Researcher: A histidine sits amid a helical, largely acidic patch on our target, a hemerythrin-like domain-containing protein from Pseudomonadota. The binder is a nanobody, and numbering is sequential along each chain.

Target: MDQTHNEFISLVNQLAESERDNFIRLFEQLVRHTHAHFESEGQLMELYRFPAIREHMDEHQRVLGELDRFAEKVARGSLAMGRDYVTNHLPGWFDLHARTMDSALAAHLKLHGNR

Starting nanobody: DVQLVESGGGLVQAGGSLRVSCAASGRTYYIRAMGWFRQAPGKEREFVAAIRWDSGSTYYADSVKGRFTISRDSAKNTVYLQMNSLKPEDTAVYYCAAAYFILSSRVGRLDAYDYWGQGTQVTVSS

Computed backbone of the complex, before any changes:
Amino acid sequence: MDQTHNEFISLVNQLAESERDNFIRLFEQLVRHTHAHFESEGQLMELYRFPAIREHMDEHQRVLGELDRFAEKVARGSLAMGRDYVTNHLPGWFDLHARTMDSALAAHLKLHGNR
Amino acid sequence: DVQLVESGGGLVQAGGSLRVSCAASGRTYYIRAMGWFRQAPGKEREFVAAIRWDSGSTYYADSVKGRFTISRDSAKNTVYLQMNSLKPEDTAVYYCAAAYFILSSRVGRLDAYDYWGQGTQVTVSS
């Protein structure tokens, strides 16, 4: 969680400072990282039988859908919307999502792990 | 993880038709694309067709356009490859592949796919 979150922040900071060719490469890296991260979260939610798993996975699919659409545009050299998204929208969502999931997971383990 | 199981291969005469299927199981919720590749003896594995899960968009190698059709059944996590007007040069092991992330420009690349099936043999006799 913390290491993956730090890697995300690092990629976003590099994207903010990057020129055109580096931006295109780093954006694809960010999108691939996010897909892998969400898949891993899905594994954890299934392993611990997380009660709100469908809501979390639906939110994953919404964000991944947006990222996939921006990735296609960025790969073709159209950067403005992707840059706006990863700079101004994605970090806030990601931070809230990570904190929400950590809190819900901890509560879930307390109810089912300590009975 | 994801397991991909192909079926439907076999022997068919040139000019005939065959349908192969690939069922995905396991952690399939995050799959964004599935595709078919093939490998003839002594040759490199080559792209045949792909379908994107979100849009349903399809992609074909030039050698199979107009003869092969890829389709999906999202409820069963299954893709199909309908192969018509088969030629002896279509003889190969057909492999199913799946990706968690793929750009449309990269659907034909082997390294774009995260999971592979074991393959199913298709043999086209003259």

Modeller: Every structure and outcome here is computed, with binding judged from predicted interfaces rather than measured. That histidine, target H35, meets binder R32 from CDR1 and Y100 and F101 from CDR3. To one side, binder Y30 reaches target F38 and H60; to the other, binder L103 lies against target A71, E72 and A75. Both chains have an R32.

Researcher: What does R106→K/A112→E do in the binder's CDR3?

Modeller: It is predicted to be advantageous. K106 keeps the salt bridge to target E28 without the arginine's close approach to target R32. Where alanine had no steady contact, E112 pairs with that R32, although it also sits near E28. Better charge matching may explain the gain. This mutant becomes the parent sequence.

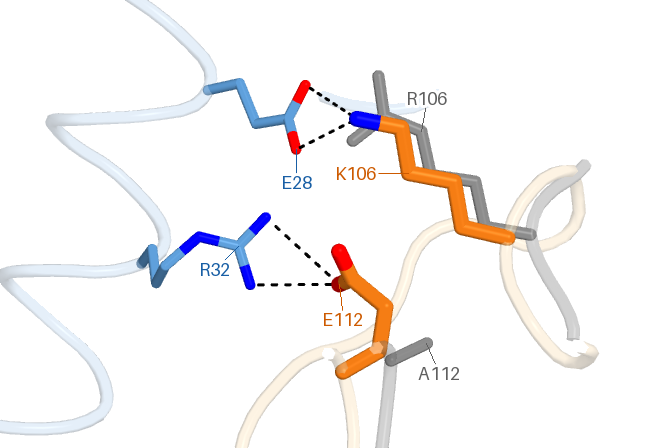
R106→K/A112→E beside target E28 and R32, with old side chains gray, new ones orange and target residues blue. Dashes in these pictures mark polar contacts in a single prediction; some don't hold up in repeat predictions, and the text doesn't count them.

Researcher: And Y29→R/F101→G/K106→F?

Modeller: That is predicted to be severely damaging, with no reliable placement of the nanobody. In the parent sequence, Y29 rests on target M57 and Q61, F101 covers target E28, V31, R32, H35 and A71, and K106 pairs with E28. Glycine would leave the ring's space empty, but any of the substitutions could contribute.

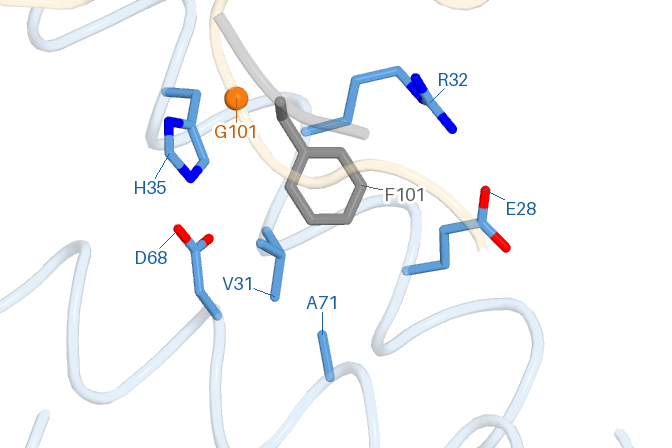
F101→G overlaid on the parent's pose, with target E28, V31, R32, H35, D68 and A71.

Researcher: How does Y30→S/R32→F/L103→I fare?

Modeller: This mutant is predicted to be very damaging too, and no convincing complex emerges. Serine probably cannot reproduce Y30's packing or its hydrogen bond to target H60. Phenylalanine cannot supply binder R32's salt bridge to target D68, and isoleucine changes the shape offered to target A71 and A75.

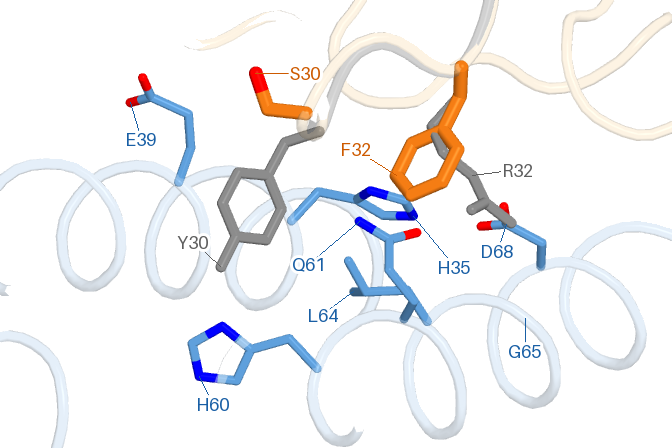
Y30→S/R32→F on the parent's pose, with target H35, E39, H60, Q61, L64, G65 and D68.

Researcher: What about R32→N/F101→Q?

Modeller: The pair is predicted to be strongly damaging, and its binding geometry is uncertain. Asparagine lacks the length and charge with which binder R32 engages target Q61 and D68. Glutamine puts a polar amide where a ring covered target V31 and A71. Either loss could matter.

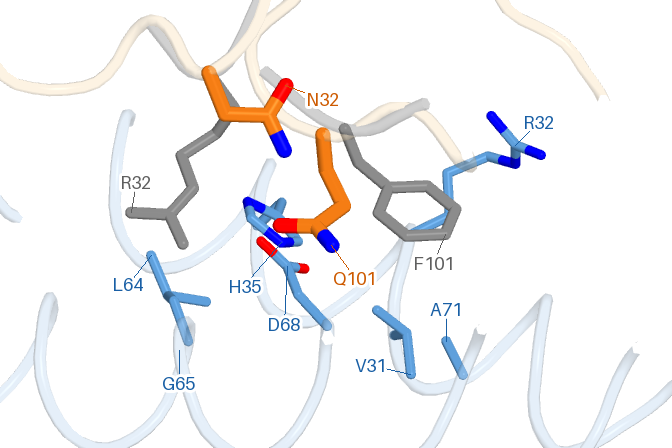
R32→N/F101→Q on the parent's pose, with target V31, R32, H35, L64, G65, D68 and A71.

Researcher: What follows from R27→Y/Y100→L?

Modeller: Together they are predicted to be advantageous, and both enter the parent sequence. R27 touched only target Q43, whereas Y27 spreads over G42, Q43 and E46 and hydrogen-bonds to G42's backbone. The glycine plausibly leaves room for a ring against the helix. L100 keeps the backbone hydrogen bond to target H35 and the packing against E39, while binder Y115 takes over Y100's hydrogen bond to E39.

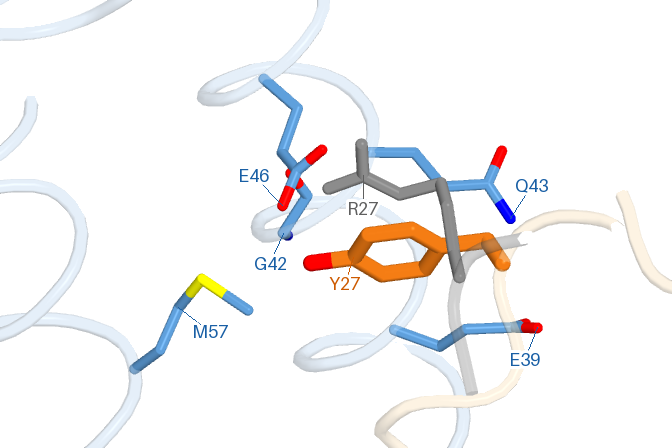
R27→Y beside target E39, G42, Q43, E46 and M57.

Researcher: And Y27→R/Y29→F/E112→A?

Modeller: That combination is predicted to be damaging. Position 27 shrinks back to touching target Q43, and A112 gives up the salt bridge to target R32. F29 still lies against target M57 and Q61 but loses the backbone hydrogen bond to Q61. A salt bridge gained between binder R52 and target E72 apparently cannot compensate.

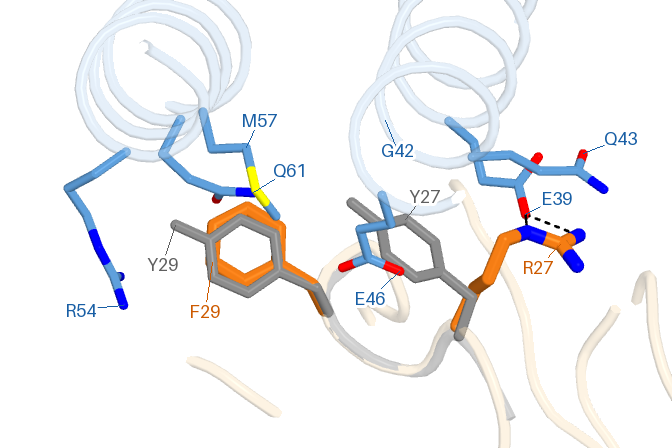
Y27→R/Y29→F beside target E39, G42, Q43, E46, R54, M57 and Q61.

Researcher: How about F101→E/K106→R?

Modeller: It is predicted to be severely damaging, leaving no trustworthy pose. Arginine at 106 was compatible with the starting complex, so suspicion falls mainly on E101, which would bring a negative charge onto target V31 and A71, close to E28.

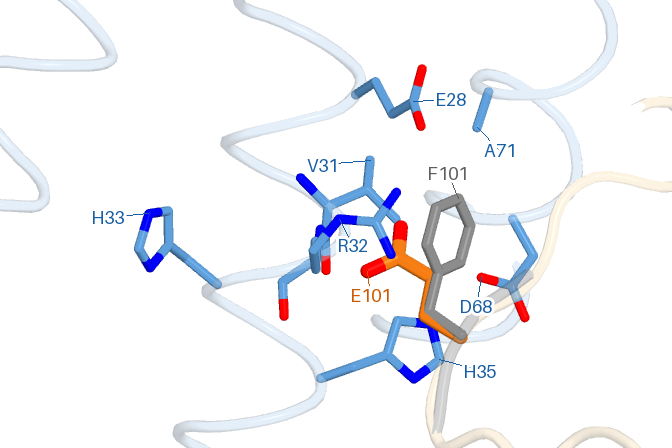
F101→E on the parent's pose, with target E28, V31, R32, H33, H35, D68 and A71.

Researcher: What happens with Y30→F/S104→D?

Modeller: These substitutions are predicted to be highly damaging. F30 occupies much the same surface but lacks the hydroxyl that bonded to target H60. D104 keeps the backbone hydrogen bond to target E72, yet replaces serine's side-chain bond with a negative charge beside that glutamate. Lost hydrogen bonds and repulsion probably combine.

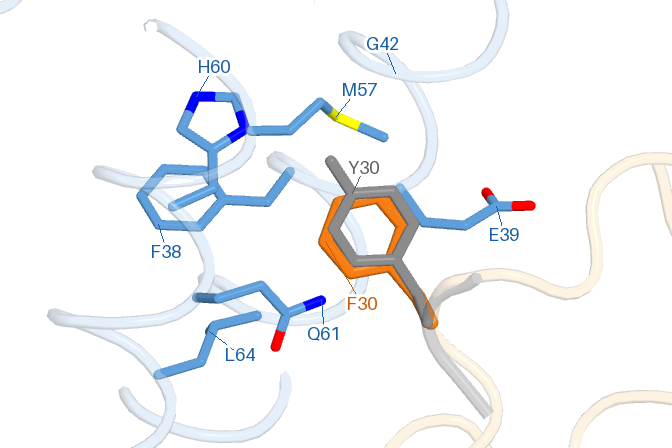
Y30→F beside target F38, E39, G42, M57, H60, Q61 and L64.

Researcher: And Y29→G/A33→V/D54→S?

Modeller: This mutant is predicted to be advantageous and becomes the parent sequence. G29 sheds the tyrosine's packing against target M57 and Q61 but keeps the backbone bond to Q61. Positions 33 and 54 have no steady target contact before or after. Elsewhere, binder R32 gains packing with target L64, as does L100 with H35, and binder R52 pairs with target E72. The loops may settle differently, since the substituted residues' own contacts do not explain the gain.

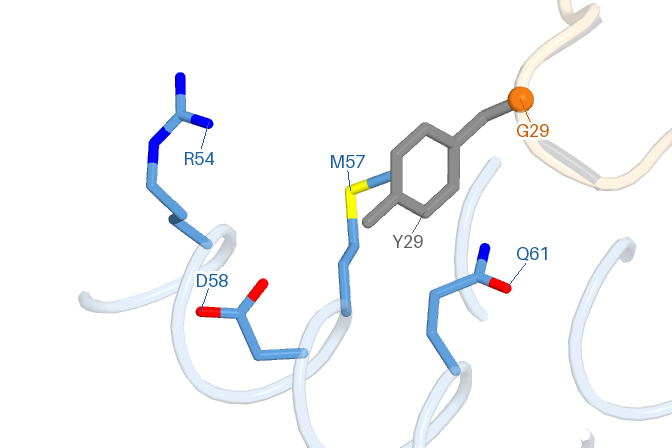
Y29→G beside target R54, M57, D58 and Q61.

Researcher: What does Y27→N/Y30→W do?

Modeller: It is predicted to be damaging. N27 hydrogen-bonds to the backbone of target E39 but forfeits the tyrosine's packing and its bond to G42. W30 extends onto target G42 and Q61 while losing the bond to H60. The broader ring seems insufficient to offset those losses.

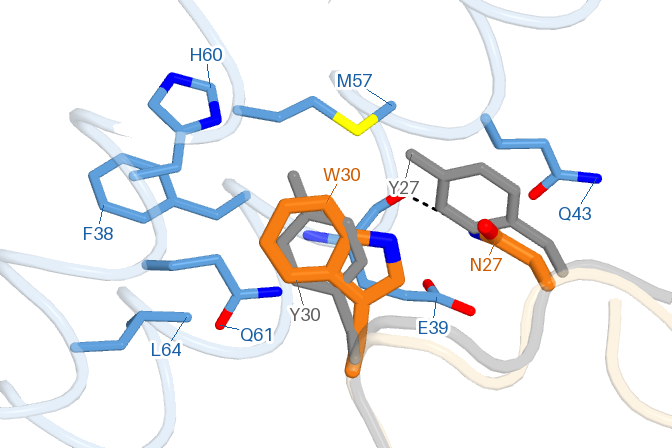
Y27→N/Y30→W beside target F38, E39, Q43, M57, H60, Q61 and L64.

Researcher: How does L100→I/F101→E compare?

Modeller: The change is predicted to be very damaging, and the nanobody cannot be placed with confidence. Isoleucine's branching might disturb the fit L100 has against target H35, A36 and E39. Glutamate again removes F101's ring, consistent with a preference for a hydrophobic group there, although that substitution never appears alone.

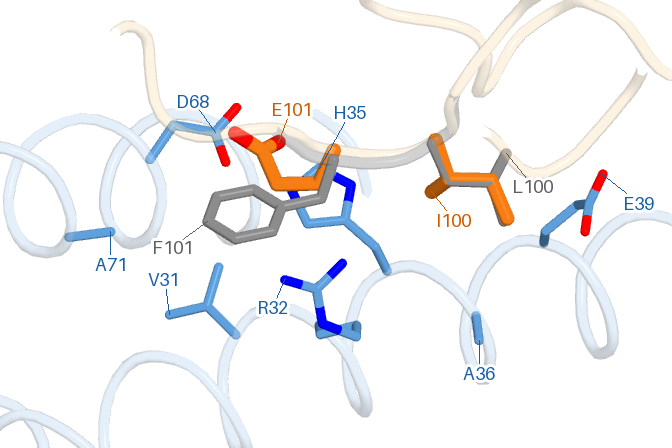
L100→I/F101→E on the parent's pose, with target V31, R32, H35, A36, E39, D68 and A71.

Researcher: And G29→I/K106→R/E112→W?

Modeller: Those are predicted to be damaging. I29 only grazes target M57 and Q61, without glycine's backbone bond. R106 retains the salt bridge to target E28. W112 lies against target E28 and R32 but cannot pair charges with the arginine. The lost polar links may outweigh the gains, which include a backbone bond from binder D111 to target R32.

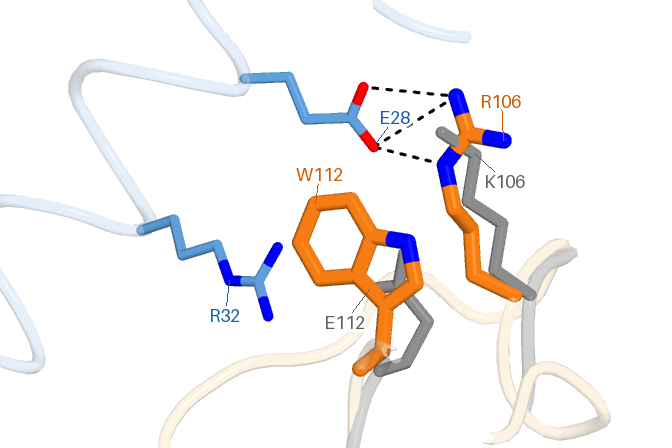
K106→R/E112→W beside target E28 and R32.

Researcher: What about Y27→Q/Y30→T/L103→N?

Modeller: This set is predicted to be severely damaging, with no dependable complex to inspect. It removes the rings over target G42 and F38, along with the leucine against target A71 and A75. Smaller polar replacements probably weaken packing at both ends of the site.

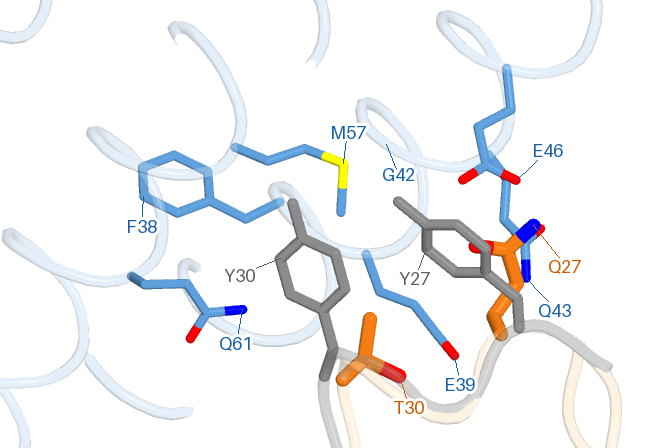
Y27→Q/Y30→T on the parent's pose, with target F38, E39, G42, Q43, E46, M57 and Q61.

Researcher: And R52→Y/L103→G?

Modeller: That pair is also predicted to be strongly damaging, and its pose is unresolved. Both original residues meet target E72, R52 through a salt bridge and L103 through packing that extends to E28, A71 and A75. Removing the charge and the leucine side chain together would plausibly loosen this region.

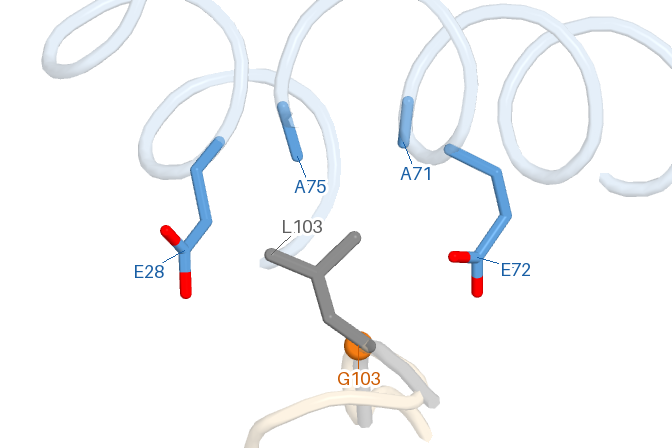
L103→G on the parent's pose, with target E28, A71, E72 and A75.

Researcher: What comes of Y27→E/E112→I?

Modeller: The mutant is predicted to be highly damaging and yields no credible arrangement. Glutamate at 27 would trade ring packing for likely repulsion from target E39 and E46, while I112 cannot form the salt bridge to target R32.

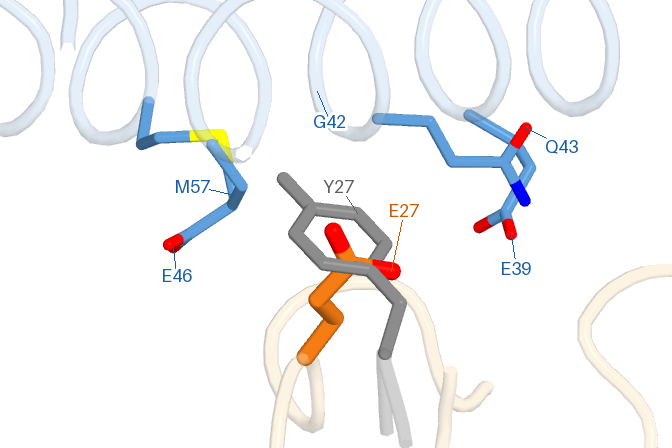
Y27→E on the parent's pose, with target E39, G42, Q43, E46 and M57.

Researcher: How about L100→S/L103→Y?

Modeller: It is predicted to be very damaging. S100 still touches and hydrogen-bonds to target H35 but no longer covers A36 and E39. Y103 keeps contact with target E28, A71 and A75 while losing E72. Binder Y27 also comes away from target E39 and G42, suggesting a shift that spreads across the interface.

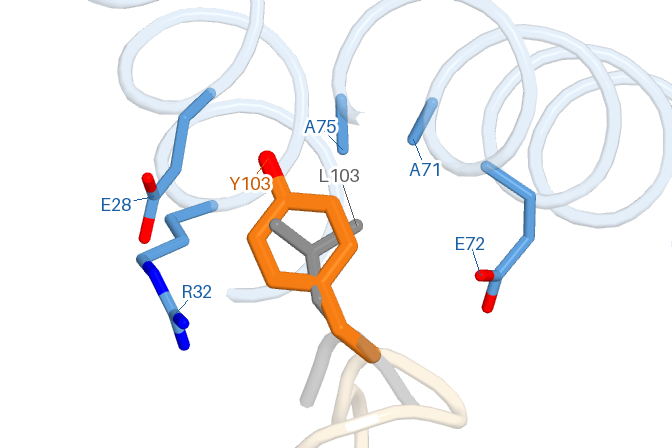
L103→Y beside target E28, R32, A71, E72 and A75.

Researcher: And Y30→T/K106→R?

Modeller: These are predicted to be damaging. T30 hydrogen-bonds to target E39 and touches L64, but no longer reaches F38, M57 or H60. R106 still pairs with target E28 while bringing positive charge near target R32 again. Both may contribute, alongside contacts lost by binder Y27, L100 and L103.

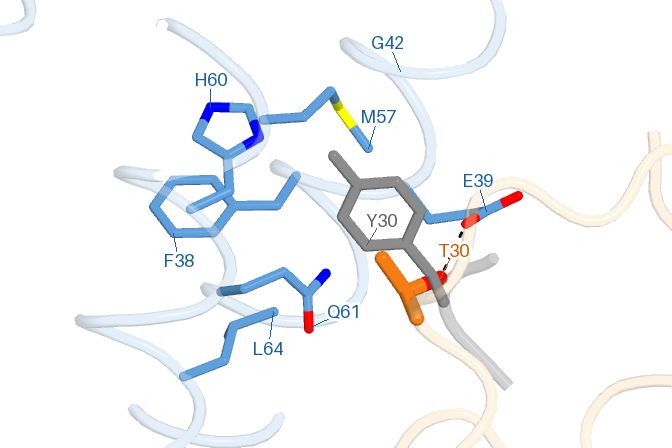
Y30→T beside target F38, E39, G42, M57, H60, Q61 and L64.

Researcher: What does L100→N/I102→Y/Y115→N do?

Modeller: The combination is predicted to be severely damaging, with no reliable binding geometry. N100 would offer less nonpolar surface to target H35 and A36, and N115 may be too short for Y115's bond to target E39. I102 only brushes target E72, so its contacts say little about a tyrosine there.

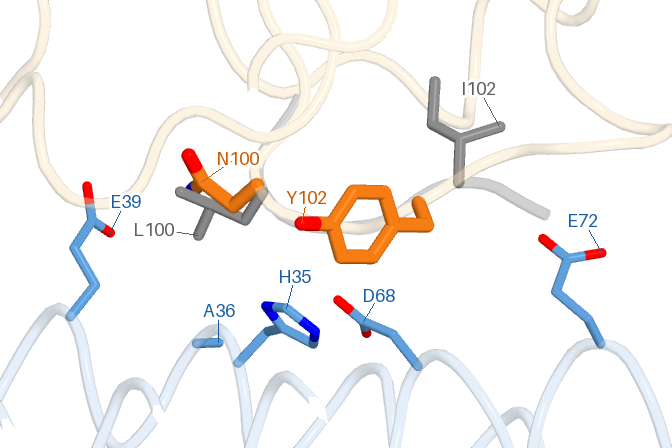
L100→N/I102→Y on the parent's pose, with target H35, A36, E39, D68 and E72.

Researcher: Which design is best overall?

Modeller: The one carrying R27→Y/Y29→G/A33→V/D54→S/Y100→L/R106→K/A112→E. That set is predicted to be strongly advantageous over the start, and the interface is modelled with confidence.

Final nanobody: DVQLVESGGGLVQAGGSLRVSCAASGYTGYIRVMGWFRQAPGKEREFVAAIRWSSGSTYYADSVKGRFTISRDSAKNTVYLQMNSLKPEDTAVYYCAAALFILSSKVGRLDEYDYWGQGTQVTVSS

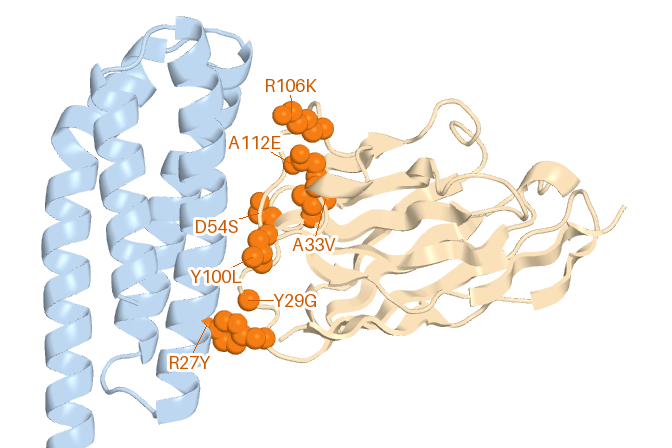
The whole final complex, with the target pale blue, the binder pale orange and side chains that differ from the start as orange spheres.

Researcher: So what does this target want from a binder?

Modeller: Because the substitutions come in groups, preferences at single positions are inferences. The predictions favor a hydrophobic CDR3 core: leucine at 100 against target H35 and A36, phenylalanine at 101 over V31, H35 and A71, and leucine at 103 beside A71 and A75. In CDR1 they favor tyrosines that both pack and hydrogen-bond, Y27 at target G42 and Y30 at target H60. Glycine suffices at 29, where the backbone bonds to target Q61.

Around that core, they favor complementary charges: binder R32, R52 and K106 facing target D68, E72 and E28 respectively, and binder E112 facing target R32. Binder S104 and Y115 add hydrogen bonds to target E72 and E39. They disfavor small or strongly polar replacements for the core rings and leucines, a bulkier ring at 30 or 103, and acidic side chains at binder positions 27, 101 and 104, near the target's own carboxylates.